Scientist: A phenylalanine on a strand marks this site on our target, the VWFD domain of pig zonadhesin. The target sequence is: NLCSVFGDPHYRTFDGLSYRFQGRMTYTLVKTLDVLPDGVEPLVVEGRNKVYPSLTPVFLQEIIVMVYGYTVQLQAELELVVNGQKVSIPYKPNEYLQVTLRGRRLYLVTDFELVVSFNGRNNAVIAMPSTYLGLVRGLCGNYDKNKRNDFMLPNGSFTQNLLVFGNSWEVKAKEGHP

The starting minibinder, 63 residues long, is: MSFDDFNSEDFKELQKLMDELERLYPEFVDIRRNSKSPEEYQKLMNKFDKLMEEWDKKADKVH

Here is the predicted structure of the unmutated complex.
Amino acid sequence: NLCSVFGDPHYRTFDGLSYRFQGRMTYTLVKTLDVLPDGVEPLVVEGRNKVYPSLTPVFLQEIIVMVYGYTVQLQAELELVVNGQKVSIPYKPNEYLQVTLRGRRLYLVTDFELVVSFNGRNNAVIAMPSTYLGLVRGLCGNYDKNKRNDFMLPNGSFTQNLLVFGNSWEVKAKEGHP
Amino acid sequence: MSFDDFNSEDFKELQKLMDELERLYPEFVDIRRNSKSPEEYQKLMNKFDKLMEEWDKKADKVH
């Protein structure tokens, strides 16, 4: 079950819904619920978009993965930053998290089979294992095998308005979150 | 831009490629996790990498 971000940008959710949302900020792509079954690792995946004044004004600039207490930034030009420090690739600090470069893409892989990849310019793919069915929210949808209800807001309600959905998942810089 | 419409032939091709990658993902995960032969691992990795490369090329056209 894959979510993809590509183009200017287009999104395809875990449930197969495709839409175009030219948000200019950082957005939550995947975020686990606050309460999870035992053994399910919490995670957040964010996409930071950048405005370009050319033909296509917005592209994905970096993917930020927060998992296992690490903050991993898969950046433009295939640069890798972990916990605020530029690191060499491959990066394998332990047996449950690694980042490799393969076929001109960065791949983050965890021991529970999360795979996040970025080509360093405009294209990301997030592979989410079935253990997370119904346990995530964000621009990648709610992962419930029903694409018709993927426009779920952070408060759990639904909208049919793309801009309301997309804007609701904006991550405020600096605020982080209280 | 009308070329960004979901009805474009390029967009439909992207959907088919993503469906194929999604079908392969469980096999990719399985082989990475177990001790299957290095040859089987390399064949699956080559197949996955080829599809990802095709997807990247097609996705660049959807601007």
């Amino acid at each position: 079950n894959l979510c993809s971000v590509f183009g200017d940008p287009h999104y395809r959710t875990f449930d197969g819904l495709s839409y175009r949302f030219q948000g200019r900020m950082t957005y939550t792509l995947v975020k686990t619920l606050d309460v999870l079954p035992d053994g399910v690792e919490p995670l957040v995946v964010e996409g930071r978009n950048k405005v370009y004044p050319s033909l296509t004004p917005v592209f994905l600039q970096e993917i930020i993965v927060m998992v296992y207490g690490y903050t991993v930034q898969l950046q433009a030009e295939l640069e890798l930053v972990v916990n605020g420090q530029k690191v060499s690739i491959p990066y394998k600090p332990n047996e449950y998290l690694q980042v490799t470069l393969r076929g001109r893409r960065l791949y983050l892989v965890t021991d529970f089979e999360l795979v996040v990849s970025f080509n360093g310019r405009n294209n990301a793919v997030i592979a989410m294992p079935s253990t997370y069915l119904g346990l995530v929210r964000g621009l990648c949808g709610n992962y419930d095998k029903n694409k018709r209800n993927d426009f779920m807001l952070p408060n759990g309600s639904f909208t049919q308005n793309l801009l309301v959905f997309g804007n609701s998942w904006e991550v405020k810089a600096k605020e982080g979150h209280p | 831009m009308s070329f960004d419409d979901f009805n474009s032939e390029d967009f439909k091709e992207l959907q088919k490629l993503m469906d194929e990658l999604e079908r392969l993902y469980p096999e990719f995960v399985d082989i990475r996790r177990n001790s299957k032969s290095p040859e089987e691992y390399q064949k699956l990795m080559n197949k996955f990498d080829k599809l990802m490369e095709e997807w990247d090329k097609k996705a660049d056209k959807v601007h």

Colleague: Every structure here is computed, and every effect on binding is a judgement from the predicted interface, with nothing measured. Each design is made from the best so far, the reference, and compared with it.

Scientist: What happens if binder aspartate 4 goes to phenylalanine, valine 29 to isoleucine and aspartate 56 to asparagine?

Colleague: They sit in a loop, the first helix and the second helix, respectively. The starting binder has no reliable placement on the target, so their contacts are unknown. This design scores below the reference and is also unplaced, leaving no way to single out a cause.

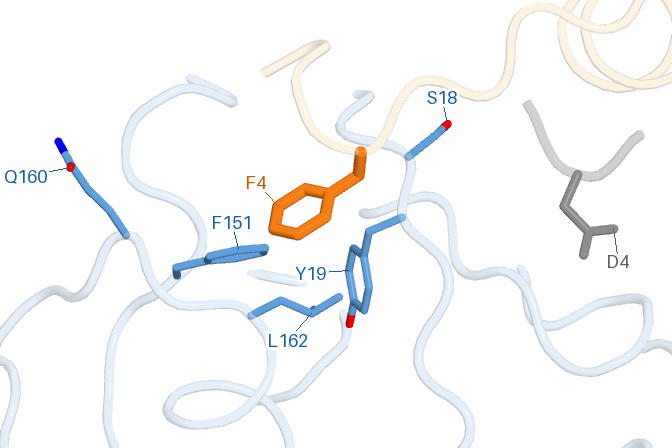
Aspartate 4 to phenylalanine near target Ser18, Tyr19 and Phe151, with the old binder overlaid on the new pose, the old side chain gray, the new one orange and target residues blue. In every panel, a dashed line is a polar contact in that particular model; the discussion ignores those that don't recur across predictions.

Scientist: How about leucine 21 to arginine, arginine 32 to tyrosine and aspartate 56 to proline?

Colleague: All are helical binder positions without known partners. Together the mutations are expected to reduce affinity. Proline may disrupt the second helix, but its effect is not isolated.

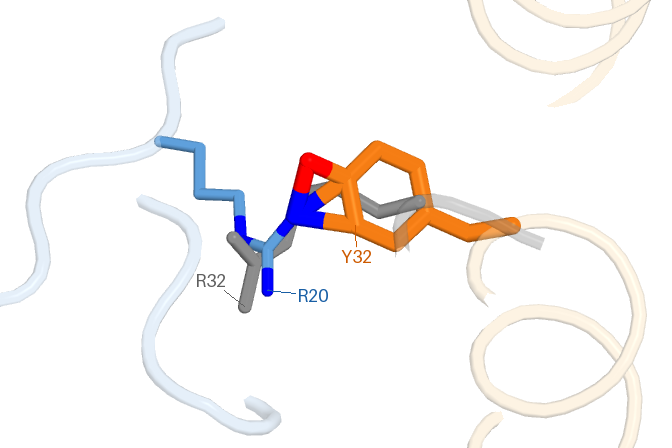
Arginine 32 to tyrosine near target Arg20, with the old binder overlaid on the new pose.

Scientist: And leucine 21 to glutamate alone?

Colleague: Binder Leu21, in the first helix, has no assignable contacts. The design scores below the reference, still without a dependable pose. Both designs with a charge here lose ground, so leucine may help the helices pack together.

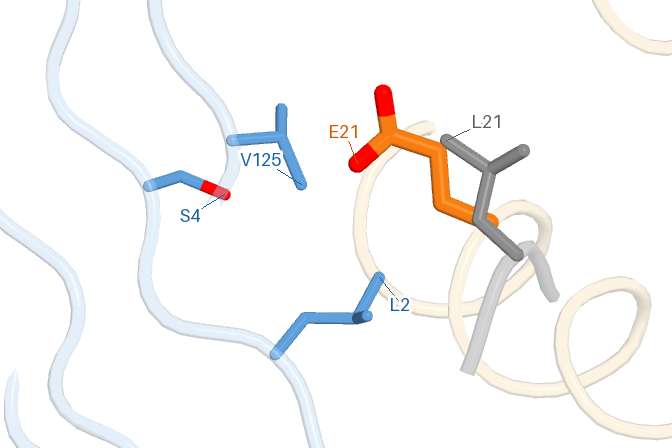
Leucine 21 to glutamate, with target Leu2, Ser4 and Val125.

Scientist: What does arginine 32 to isoleucine do?

Colleague: It trades a long, charged side chain on the binder's first helix, partners unknown, for a branched hydrophobic one. Predicted affinity is about the same, and the placement stays uncertain.

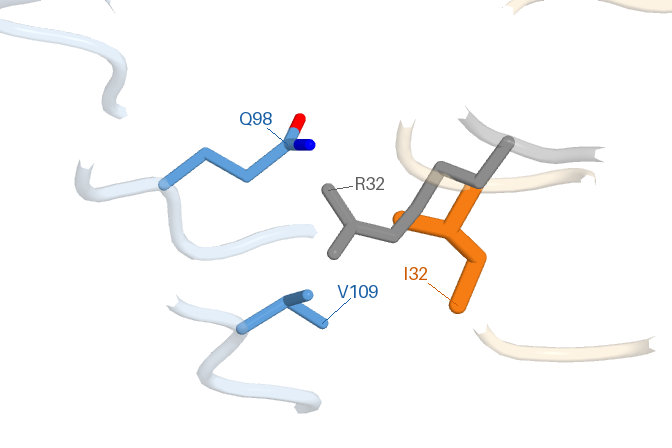
Arginine 32 to isoleucine near target Gln98 and Val109, with the old binder overlaid on the new pose.

Scientist: And arginine 32 to leucine?

Colleague: Leucine generally suits a helix better than isoleucine does. The design scores about level with the reference, so helix preference here seems insufficient to settle the binder.

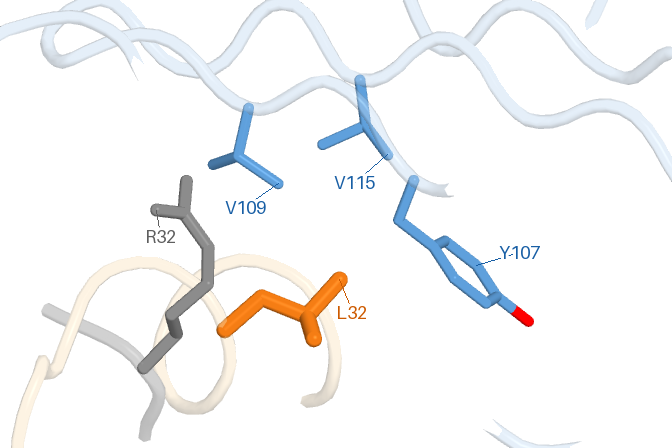
Arginine 32 to leucine near target Tyr107, Val109 and Val115, with the old binder overlaid on the new pose.

Scientist: What about an aromatic ring, arginine 32 to phenylalanine?

Colleague: That is expected to leave affinity essentially unchanged. No trustworthy contact emerges for the ring.

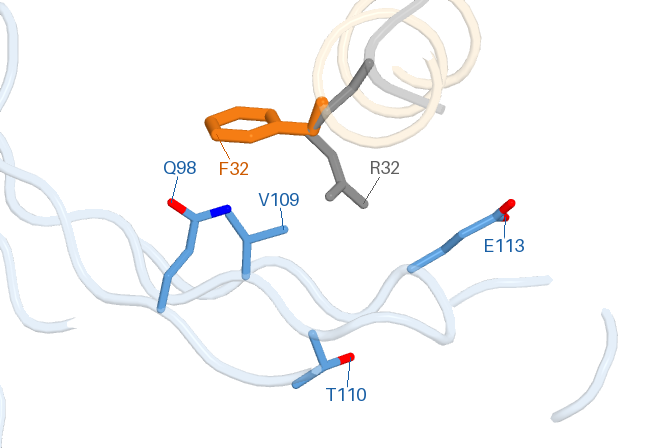
Arginine 32 to phenylalanine, with target Gln98, Val109, Thr110 and Glu113.

Scientist: Suppose binder glutamate 22 goes to tyrosine, alanine 59 to glutamine and aspartate 60 to isoleucine.

Colleague: That removes an acid from each helix and enlarges a small residue on the second, all with undefined contacts. The design scores below the reference. With no credible pose, the reason stays open.

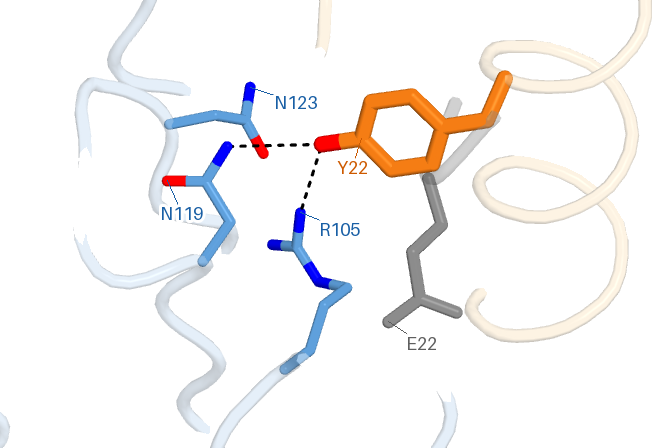
Glutamate 22 to tyrosine near target Arg105, Asn119 and Asn123, with the old binder overlaid on the new pose.

Scientist: How does tyrosine 25 to phenylalanine fare?

Colleague: Binder Tyr25, on the first helix and without established partners, loses only its hydroxyl. Predicted affinity holds about steady, and the pose is too uncertain to show what that group does.

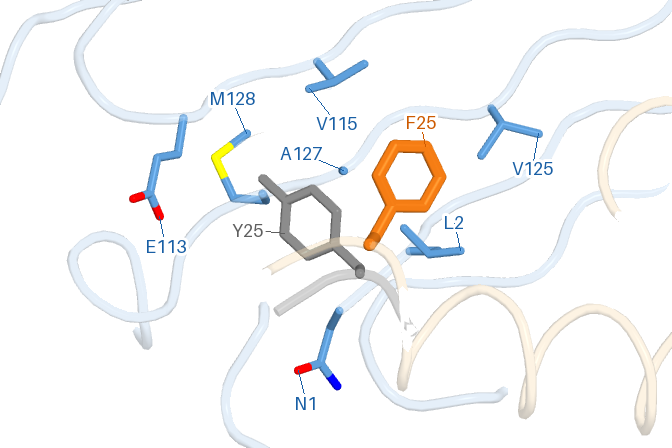
Tyrosine 25 to phenylalanine, with target residues including Leu2, Glu113 and Ala127.

Scientist: And glutamine 15 to glutamate?

Colleague: This puts a negative charge on the binder's first helix with little change in shape. The design scores on a par with the reference. Neither side chain can be assigned a contact.

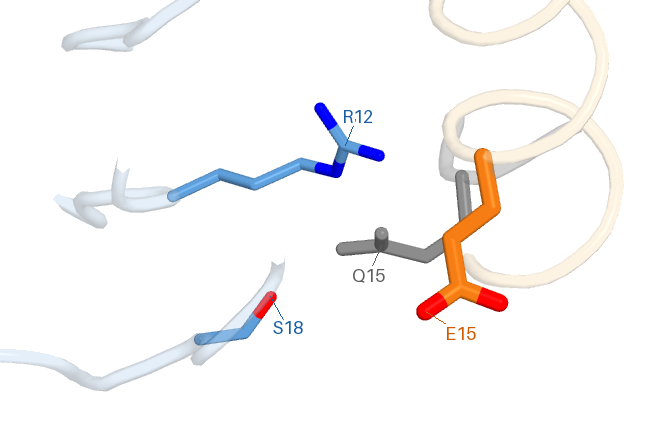
Glutamine 15 to glutamate, with target Arg12 and Ser18.

Scientist: What about arginine 32 to tyrosine by itself?

Colleague: Expected affinity is about unchanged, and the binder remains unplaced. That suggests the earlier loss in the design containing this tyrosine involves binder Arg21, Pro56 or both.

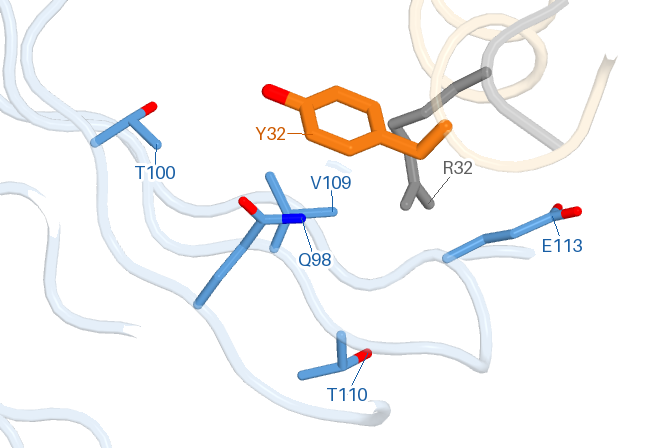
Arginine 32 to tyrosine, with target residues including Gln98, Val109 and Glu113.

Scientist: What if methionine 18 goes to histidine, valine 29 to arginine and tryptophan 55 to asparagine?

Colleague: Three hydrophobic residues on the binder's helices, contacts unknown, become polar. The design scores about the same as the reference, which is still the starting sequence. Since neither has a settled interface, this does not show that those residues are dispensable.

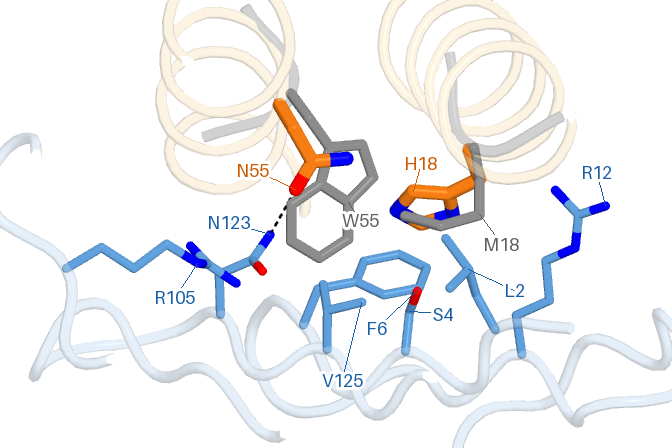
Methionine 18 to histidine and tryptophan 55 to asparagine, with target residues including Ser4, Phe6 and Val125.

Scientist: What comes of glutamate 40 to leucine?

Colleague: Binder Glu40 lies in the second helix, with no known partner. The mutation is expected to enhance affinity greatly, and this design becomes the reference. The binder now takes a defined position, yet Leu40 makes no consistent contact with the target. The effect may be indirect, perhaps through the binder's own packing or charge.

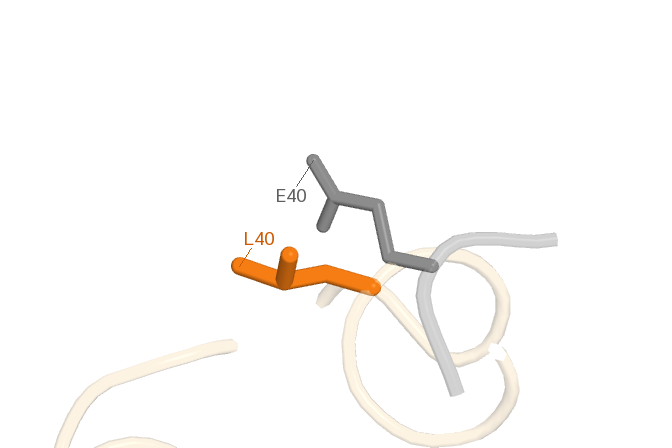
Glutamate 40 to leucine, with no target residue close enough to draw.

Scientist: Keeping Leu40, what about serine 35 to glycine?

Colleague: Ser35 is in the loop between the binder's helices and has no lasting hold on the target. The design scores above the reference and replaces it. Gly35 has no steady partner either, but contacts shift elsewhere. Binder Phe48 now rests against target Tyr107, while binder Met45 leaves target Arg102 and binder Asp56 loses its hydrogen bond to target Asn123. Glycine's flexible backbone may let the helices settle differently.

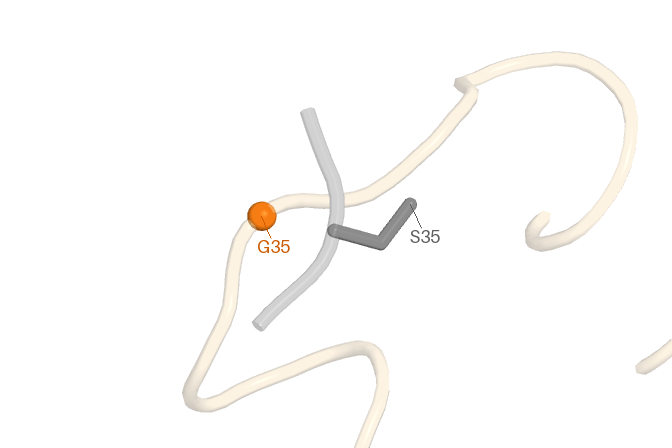
Serine 35 to glycine, with no target residue near enough to show.

Scientist: On that background, how about aspartate 5 to serine, proline 26 to asparagine and valine 62 to isoleucine?

Colleague: Binder Asp5, in the opening loop, forms a salt bridge with target Arg20. Pro26, in the binder's first helix, has no regular partner, and Val62, in its tail, touches target Phe6. The combination is expected to enhance affinity and becomes the reference.

Binder Ser5 gives up the salt bridge, Asn26 hydrogen bonds to target Asn1, and the larger Ile62 reaches both target Phe6 and His10. Elsewhere, binder Asp49 meets target Arg102 and binder Asp56 regains its bond to target Asn123. A salt bridge from binder Glu22 to target Arg12 is lost, as is the packing of binder Phe48 against target Tyr107. The new contacts, or relieving a helix of proline, could explain the gain, but no mutation can take the credit alone.

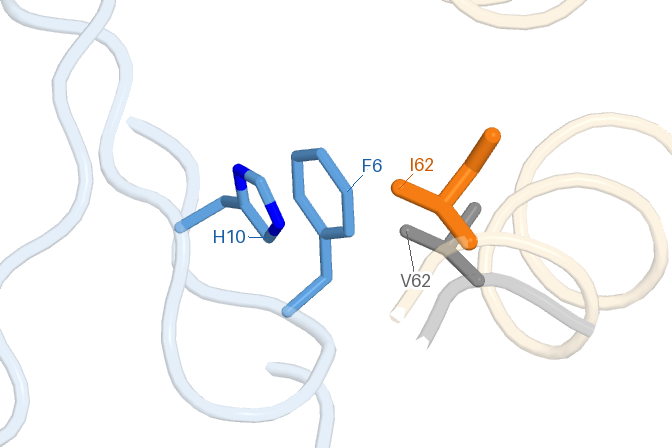
Valine 62 to isoleucine, with target Phe6 and His10.

Scientist: With those kept, what does asparagine 26 to aspartate do?

Colleague: Binder Asn26 is the hydrogen bond partner of target Asn1. The mutation is expected to reduce affinity, so asparagine stays. Asp26 only grazes Asn1. The two side chains are similar in size, so the loss plausibly reflects the missing hydrogen bond donor or the added charge.

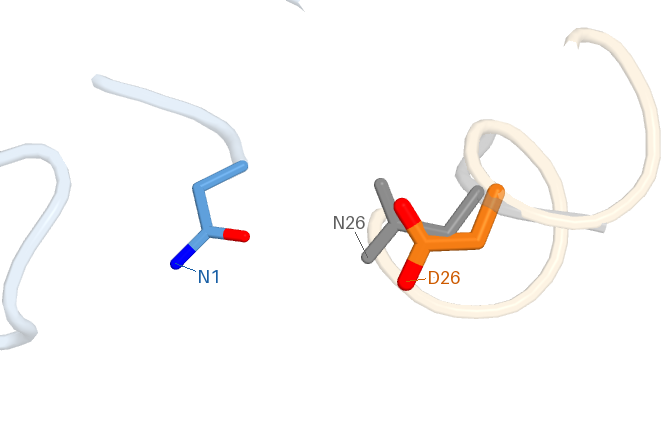
Asparagine 26 to aspartate, with target Asn1.

Scientist: Which design is best overall?

Colleague: The one carrying Ser5, Asn26, Gly35, Leu40 and Ile62. It scores far above the start and has a confidently predicted interface. Its sequence is: MSFDSFNSEDFKELQKLMDELERLYNEFVDIRRNGKSPELYQKLMNKFDKLMEEWDKKADKIH

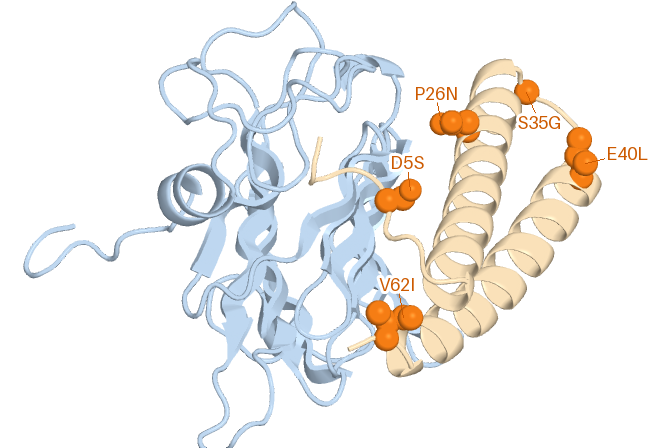
The final complex, with the target pale blue, the binder pale orange and side chains that differ from the start as orange spheres.

Scientist: So what does this target want from a binder?

Colleague: The predictions favor hydrophobic side chains laid across its strands. Binder Leu14, Trp55, Ala59 and Ile62 surround target Phe6, while binder Met52 and Trp55 cover target Val125. Binder Met18 and Tyr25 lie against target Leu2, with the tyrosine extending to target Ala127, Met128 and Pro129.

Around that patch, they favor complementary charges. Binder Asp19 pairs with target Arg12, and binder Asp49, Asp56 and Asp60 engage target Arg102, Arg105 and Arg121. Binder Arg32 and Arg33 both pair with target Glu113. These roles come from the final model, and most are untested by single mutations in that pose.

Single mutations support three binder choices: a neutral amide at 26 facing target Asn1, glycine in the loop at 35, and leucine at 40, the last two without steady target contact. The predictions argue against aspartate at 26 and, less firmly because no pose explains it, against a charged residue in place of binder Leu21.